Design review: a minibinder for a dual specificity phosphatase

An arginine in the phosphate-binding loop is the signature residue of this site. The target is dual specificity protein phosphatase 22-A-like from Archelosauria, possibly just one domain of it, and the binder is a 65-residue protein with three helices. Every structure and outcome here is a computational prediction, not a measurement.

Target sequence: MYLEFSLLFVTSQIVTGLYLGNIRDSEDHENLQRKGVTHILSVHNGAKPVLEDMTYLCISASDSSSQNLLQHFKESIQFIHECRLGGGACLVHCLAGVSRSTTVLVAYLMTVTELGWQSCLAATRAVRSYASPNPGFQQQLQDYENTLLREYRAWIRRDYGRNPFQDQEELQRLLGQQQPGDRDCSWLSSSAPTFPPPCRAGGSRWMSR

Starting binder: DDEYVIRIMRARLADAGRALPDGRRRRMDEAFRLYAEALPNRPPDVSDDEFLLRFFDALERVAAQ

Backbone model:
């Protein structure tokens, strides 16, 4: 068993008061307290509160293209925004911190800025390069952009006022840092990966945990 | 999709190498090779994100050495 102190698990700050991570990050109480995290949005199968002094929103969801995340965007956006306006910080996480949590976080960023989903995702990937919604979630972000986004931007402005954070400027700065070619959404393109040669002789036995 | 998983594993490996640029890189490269070889034959109930988390945990074990 590893010590409670993680060396590689980095809770990614995307904008002021908003973090993206995996399930190991959500369990790292001391690190979350150091970062000022007060709210945890868990979006994975069997999501339930774990840390006693955190405020939770728990969404049970699989990492499947057929999983409807769009139905949860409004409550998620409200949870995140109220947290940040109250002076706290929110961790949005799933199991691996790659697909489900990224989808929800991008939906929030779209709602509090003037950017579309592809730009918000590209800015997120400038901080967490492996953040990547599955294809069904990408379609749901596009559907959100085409249907509910204008209404939800108006709702946020009506109920909470002008966004007091510099979210638009922070995301645009992150977009300026991305490497050439990354902005073409490489997760949409298909190319054969190059592997190292096979390892030493061993069975075809699947690795167990 | 295995190509998707491999792409994410490479990105994570590169991030790990930047965080810990010492002599542990060879062991991280070995972990990548082992997981990449296992990926096409994973049990059908292991999702992409569960497989990825197992790989991320393996990199953390190497880092803690």
């Amino acid at each position: 068993m590893y010590l409670e102190f993680s060396l590689l698990f980095v809770t990614s700050q995307i904008v002021t008061g908003l973090y993206l991570g995996n399930i190991r990050d959500s369990e790292d109480h001391e690190n979350l307290q150091r970062k000022g995290v007060t709210h945890i949005l868990s979006v994975h199968n069997g999501a339930k509160p774990v840390l006693e002094d955190m405020t939770y929103l728990c969404i049970s969801a699989s990492d499947s293209s057929s999983q409807n995340l769009l139905q949860h965007f409004k409550e998620s956006i409200q949870f995140i925004h109220e947290c940040r306006l109250g002076g706290g910080a929110c961790l949005v996480h799933c199991l691996a911190g790659v697909s489900r949590s990224t989808t929800v976080l991008v939906a929030y960023l779209m709602t509090v800025t003037e950017l579309g989903w592809q730009s918000c995702l590209a800015a997120t990937r400038a901080v967490r390069s492996y953040a990547s919604p599955n294809p069904g979630f990408q379609q749901q972000l596009q559907d959100y952009e085409n249907t509910l986004l204008r209404e939800y931007r108006a709702w946020i402005r009506r109920d909470y006022g002008r966004n007091p954070f510099q979210d638009q400027e922070e995301l645009q700065r992150l977009l300026g840092q991305q490497q050439p070619g990354d902005r073409d959404c490489s997760w949409l393109s298909s190319s054969a990966p190059t592997f190292p040669p096979p390892c030493r002789a061993g069975g075809s036995r699947w690795m167990s945990r | 999709d295995d190509e998707y998983v491999i792409r994410i594993m490479r990105a994570r490996l590169a991030d790990a190498g930047r965080a810990l640029p010492d002599g542990r890189r060879r062991r991280m490269d070995e972990a990548f090779r082992l997981y990449a070889e296992a990926l096409p034959n994973r049990p059908p109930d292991v999702s992409d994100d569960e497989f990825l988390l197992r790989f991320f945990d393996a990199l953390e074990r190497v880092a803690a050495q």

In the starting model, binder helix 1 runs along target S129, Y130 and S132, and helix 3 reaches that arginine, target R100, as well as R24 and L95. Both helices touch target L8. Each mutant is made from, and compared with, the best design so far, called the incumbent.

Mutant 1 makes the changes E30Y and F51L. Binder E30, in helix 2, has no stable contact with the target, while F51, in helix 3, rests against target W206. The pair underperforms the starting design in silico by a wide margin. No reliable binding geometry emerges, so there are no new contacts to read. Losing an aromatic partner for the tryptophan could matter, but the two changes cannot be separated.

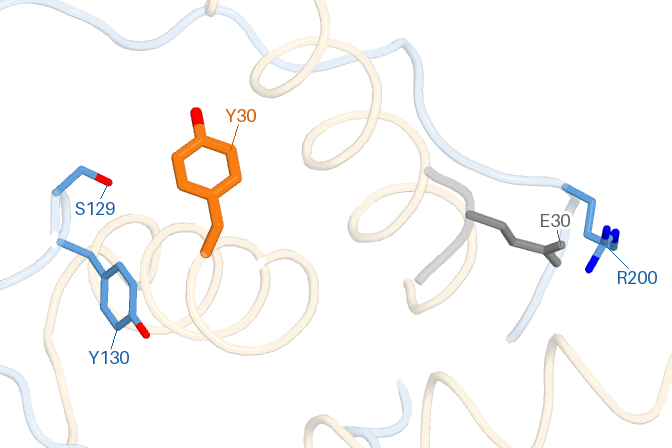
Binder change E30Y near target S129, Y130 and R200, with the old side chain gray, the new one orange and target residues blue, as in all close-ups. Only one of the repeated predictions is pictured each time, with dashes for its possible hydrogen bonds; the description keeps to bonds found in a majority of the models.

Mutant 2 combines L20A, D57S and A63V. Binder L20, in a loop, grazes target L8; in helix 3, D57 forms a salt bridge with target R24 and A63 lies against target L8. In silico, this mutant underperforms badly, and its placement on the target is uncertain. Serine cannot supply the charge for the salt bridge, which is one plausible cost among three simultaneous changes.

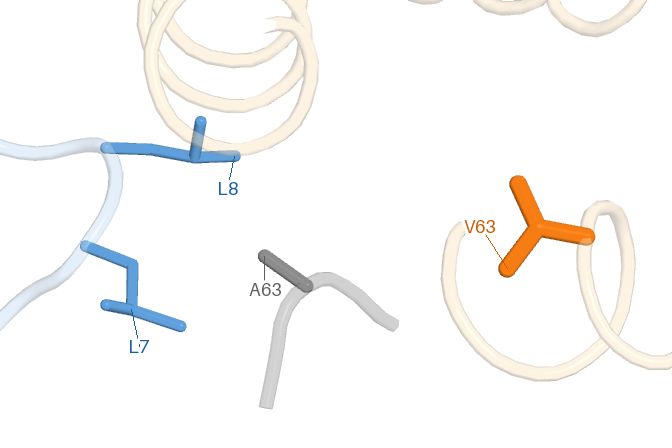
Binder change A63V beside target L7 and L8.

Mutant 3 carries D49S alone. Binder D49, in helix 3, touches target L95 and forms a salt bridge with target R100, but also sits close to the like charge of target D63. The result is a large underperformance in silico, with no dependable pose. In this background, the attraction to the arginine may be worth more than relief from the neighboring aspartate.

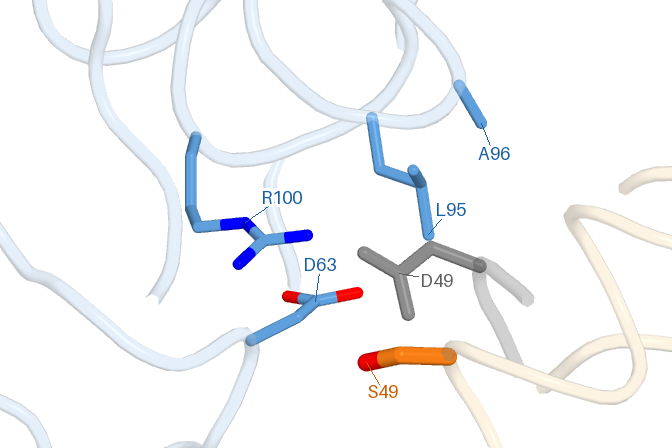
Binder change D49S among target D63, L95, A96 and R100.

Mutant 4 carries R12M, in helix 1. Binder R12 lies against target L8 and Y130 and donates a hydrogen bond to the L8 backbone. The mutant outperforms the starting design in silico and becomes the incumbent. M12 packs against target F9 and Y130, and the binder shifts: its A19 and M28 reach target L8 and its L53 reaches target I23, while its F56 leaves target V98 and Y130. A flexible, uncharged side chain probably suits this aromatic patch better than a partly buried charge does.

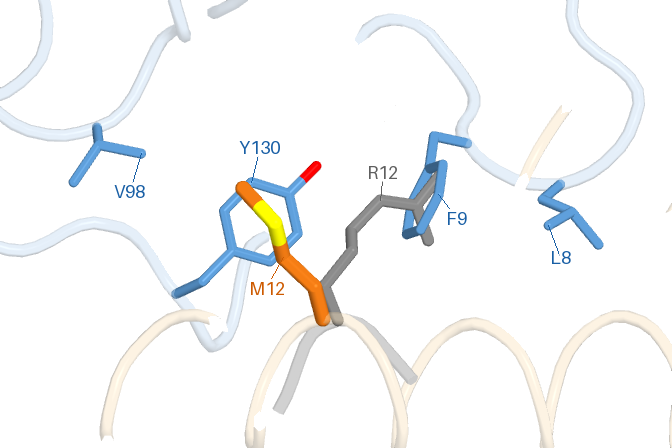
Binder change R12M with target L8, F9, V98 and Y130.

Mutant 5 pairs D15E with D49S. Binder D15, in helix 1, hydrogen-bonds to target S129 and touches Y130. Binder D49 still bridges to target R100 beside D63, and now also bonds to the backbone of target A96. Together the changes outperform the incumbent in silico, and both are carried forward. The longer E15 bonds to both the side chain and backbone of target S129 and touches F9 and Y130, although binder M12 loses F9. S49 hydrogen-bonds to target D63 and R100, as a neutral hydroxyl can do without repelling either. The same serine did poorly in mutant 3, so its value seems to depend on M12, E15 or both.

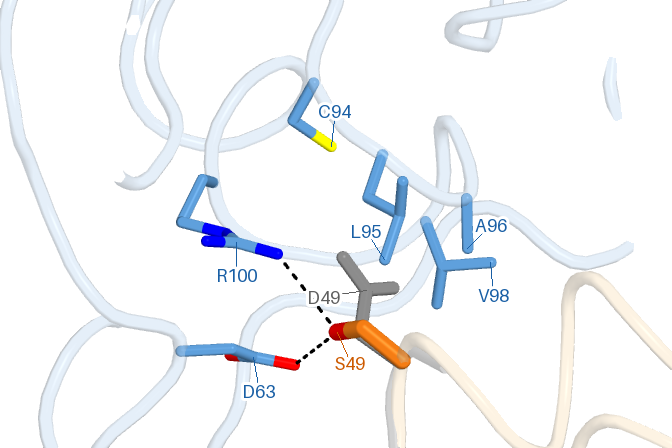
Binder change D49S, with target D63, L95, A96 and R100 among the residues drawn.

Mutant 6 introduces M28Q and F56M. Binder M28, in helix 2, makes marginal contact with target L8, and F56, in helix 3, sits against target F9. This combination underperforms the incumbent severely in silico. The model cannot place it with confidence. Either a polar amide near the leucine or the loss of a ring beside the phenylalanine might be responsible.

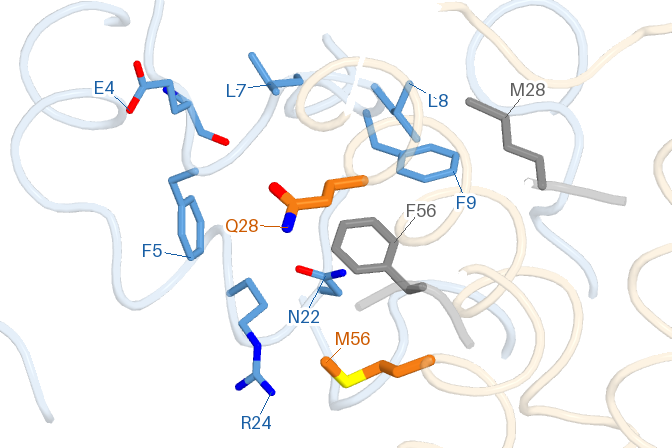
Binder changes F56M and M28Q near target L8, F9, N22 and R24.

Mutant 7 brings together A16L, S49R and E50Y. Binder A16, in helix 1, brushes target L8 and F9. In helix 3, S49 bonds to target D63 and R100, and E50 just reaches target L95. In silico the mutant heavily underperforms, and no trustworthy pose results. All three replacements are bulkier, and one puts a positive charge by target R100, so crowding and repulsion are both candidates.

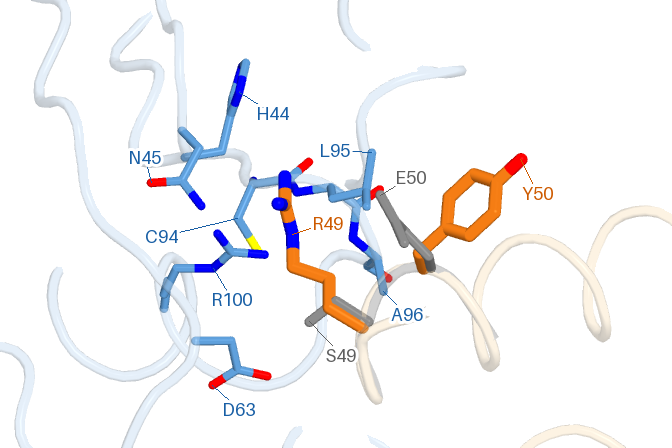
Binder changes S49R and E50Y near target D63, L95, A96 and R100.

Mutant 8 makes the changes E3A, Y4R and F56H. In helix 1, binder E3 has no lasting contact, and Y4 bonds to the backbone of target S132 and touches N134. Binder F56 lies against target F9. The trio outperforms the incumbent in silico and takes its place. In a shifted pose, A3 grazes target W206, R4 repeats the tyrosine's contacts, and H56 keeps target F9 while adding a hydrogen bond to target N22. Binder M12 regains target F9 as E15 gives it up. Histidine offers both a ring and polar atoms, which may suit this mixed surface, but no one change can be credited.

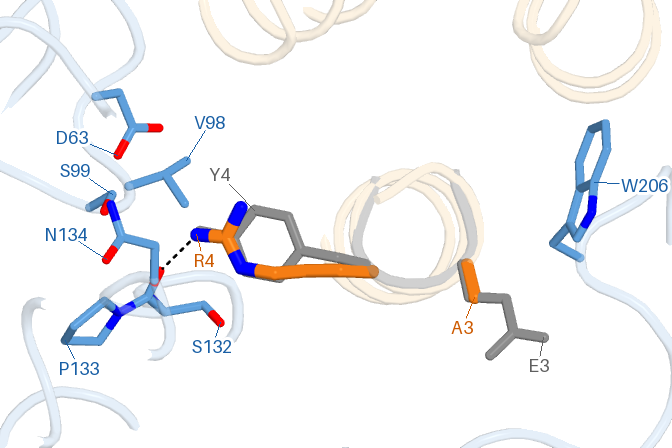
Binder changes Y4R and E3A near target S132, P133, N134 and W206.

Mutant 9 carries F32N, in helix 2, where the binder's phenylalanine makes no consistent target contact. It underperforms in silico by a long way. N32 touches target Y130, but the binder moves and loses three contacts: M12 with target F9, R18 with target S129 and A19 with target L8. F32 probably supports the binder's own core, holding helix 1 in position in a way a small polar residue cannot.

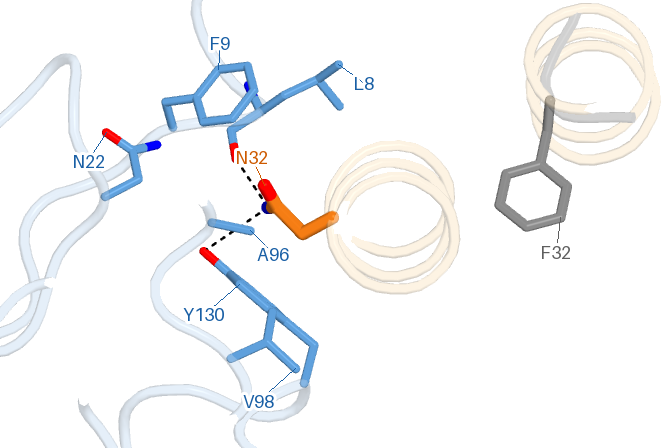
Binder change F32N with target L8, F9, V98 and Y130.

Mutant 10 pairs D57E and L59F in helix 3. Binder D57 forms the salt bridge to target R24, and L59 contacts target F9. Against the incumbent, the pair greatly underperforms in silico. Both interactions survive, yet the pose moves. Binder R18, A19 and L53 lose target S129, L8 and R24 respectively, while new contacts include target W187 and P198. The larger side chains may displace the binder despite their similar chemistry.

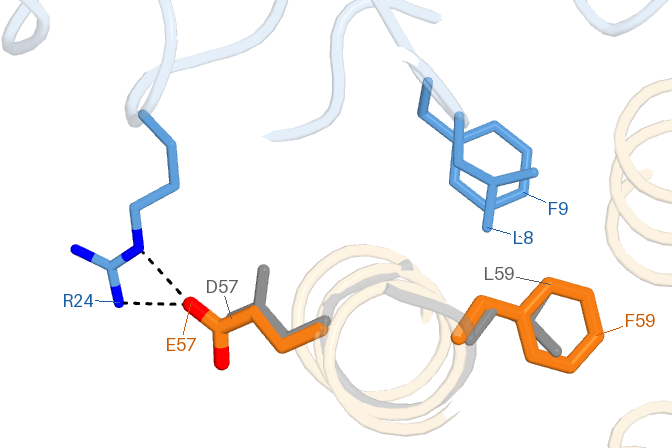
Binder changes L59F and D57E with target L8, F9 and R24.

Mutant 11 carries only S49R, replacing the binder serine that bonds to target D63 and R100 and touches L95. On its own, this change sharply underperforms in silico. There is no credible pose. Arginine could in principle pair with target D63, but its bulk and its charge next to R100 likely count for more. This change could by itself account for the result of mutant 7.

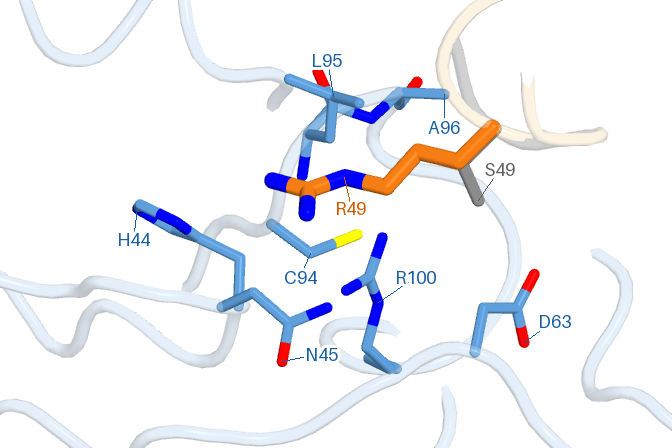
Binder change S49R near target D63, L95, A96 and R100.

Mutant 12 combines S49E with E60Q. Binder S49 links target D63 and R100. Binder E60, in helix 3, lies along target S6 to F9 and hydrogen-bonds to the backbone of L7, L8 and F9. The mutant underperforms in silico. E49 forms a salt bridge with target R100 but brings a negative charge back beside D63. Q60 retains only a contact with target F9, and the binder shifts. A carboxylate can accept bonds from several backbone NH groups better than an amide can, so E60Q is a reasonable suspect, though it is not isolated.

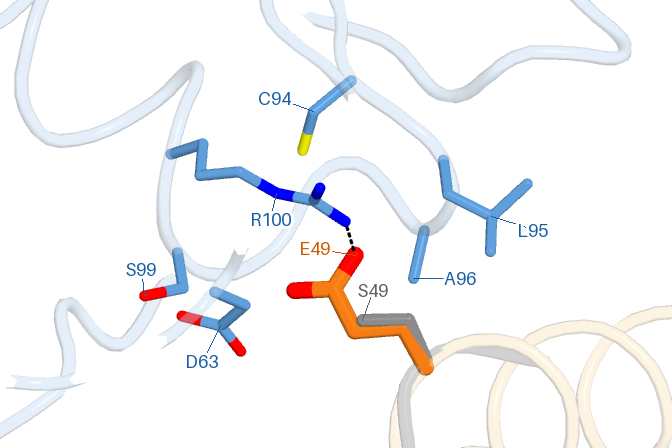
Binder change S49E among target D63, L95, A96 and R100.

Mutant 13 introduces L53V and A63G in helix 3. Binder L53 spans target I23, R24 and L95, and binder A63 rests on target L7 and L8. In silico, it is the incumbent that outperforms. V53 reaches only target L95 and A96, and G63 scarcely meets L8. The pose shifts, bringing binder E15 and A16 onto target F9 but breaking the bonds from binder H56 to target N22 and binder R18 to target S129. Both changes remove nonpolar surface and favor a helix less, which may explain the decline.

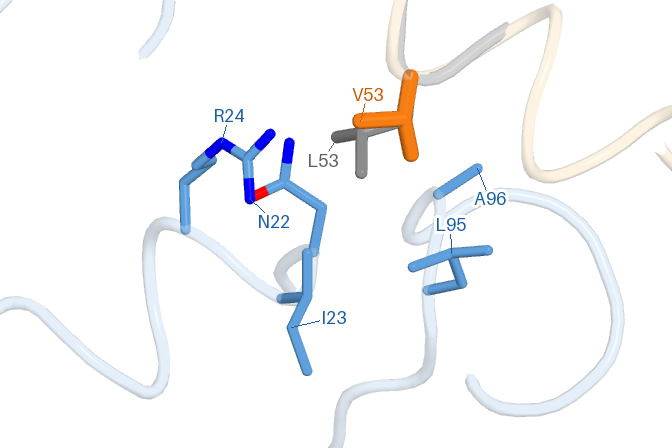
Binder change L53V with target I23, R24, L95 and A96.

Mutant 14 makes the changes R7K, R18I and R33E. Binder R7, in helix 1, and R33, in helix 2, have no persistent target contacts; R18, in helix 1, hydrogen-bonds to target S129. These changes underperform the incumbent in silico. The binder shifts, and K7, I18 and E33 only skim target W187, R209 and P198 respectively. An isoleucine side chain cannot bond to S129, a possible cause, although the binder also loses considerable positive charge.

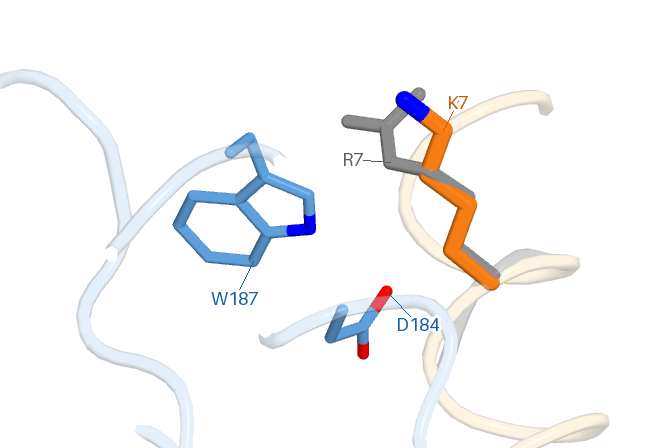
Binder change R7K near target D184 and W187.

Mutant 15 pairs A3L and R10M in helix 1. Binder A3 lightly touches target W206, and R10 is at the edge of target S204, R205 and W206. The mutant underperforms drastically in silico. It has no well-defined pose, and such faint prior contacts do not explain the size of the drop.

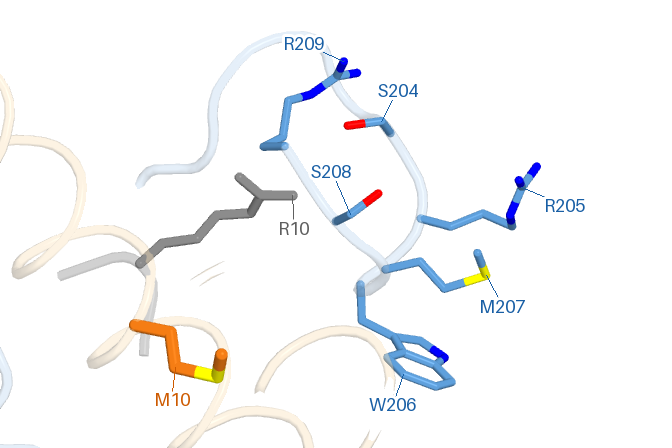
Binder change R10M near target S204, R205 and W206.

The best design overall is mutant 8, which carries E3A, Y4R, R12M, D15E, D49S and F56H. It far outperforms the starting design in silico, and its interface is predicted with confidence.

Final binder: DDARVIRIMRAMLAEAGRALPDGRRRRMDEAFRLYAEALPNRPPDVSDSEFLLRFHDALERVAAQ

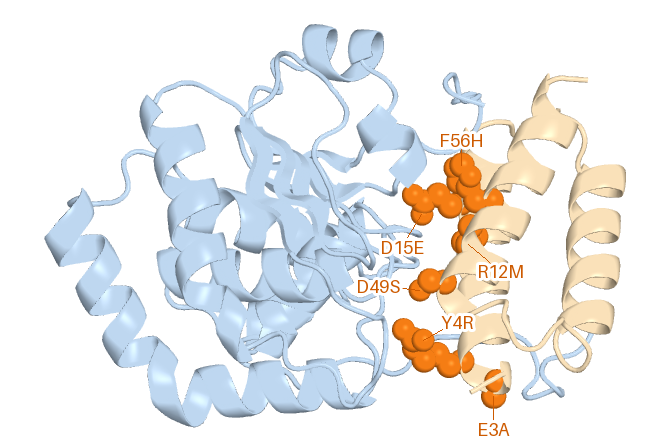
The final complex, with the target pale blue, the binder pale orange and side chains that differ from the start shown as orange spheres.

The predictions favor a binder that covers the target's L7, L8 and F9 with nonpolar side chains, here binder M12, A16, A19, L20, M28, L59 and A63, while a carboxylate at binder position 60 engages their backbone. Methionine at position 12, against target F9 and Y130, is the one gain traced to a single change. On helix 1, the best model also has binder E15 and R18 bonding to target S129, R4 bonding to the S132 backbone, and I8 against target V98.

On helix 3, the predictions favor leucine at position 53 across target I23, R24 and L95, a polar ring at 56 between target F9 and N22, and aspartate at 57 facing target R24, though these were varied only in combination. Between target D63 and R100, they favor a small hydroxyl at position 49, but only with M12 and E15 in place. They argue against arginine at 49, asparagine in place of the binder's F32, and enlarging 57 and 59 together or trimming 53 and 63 together.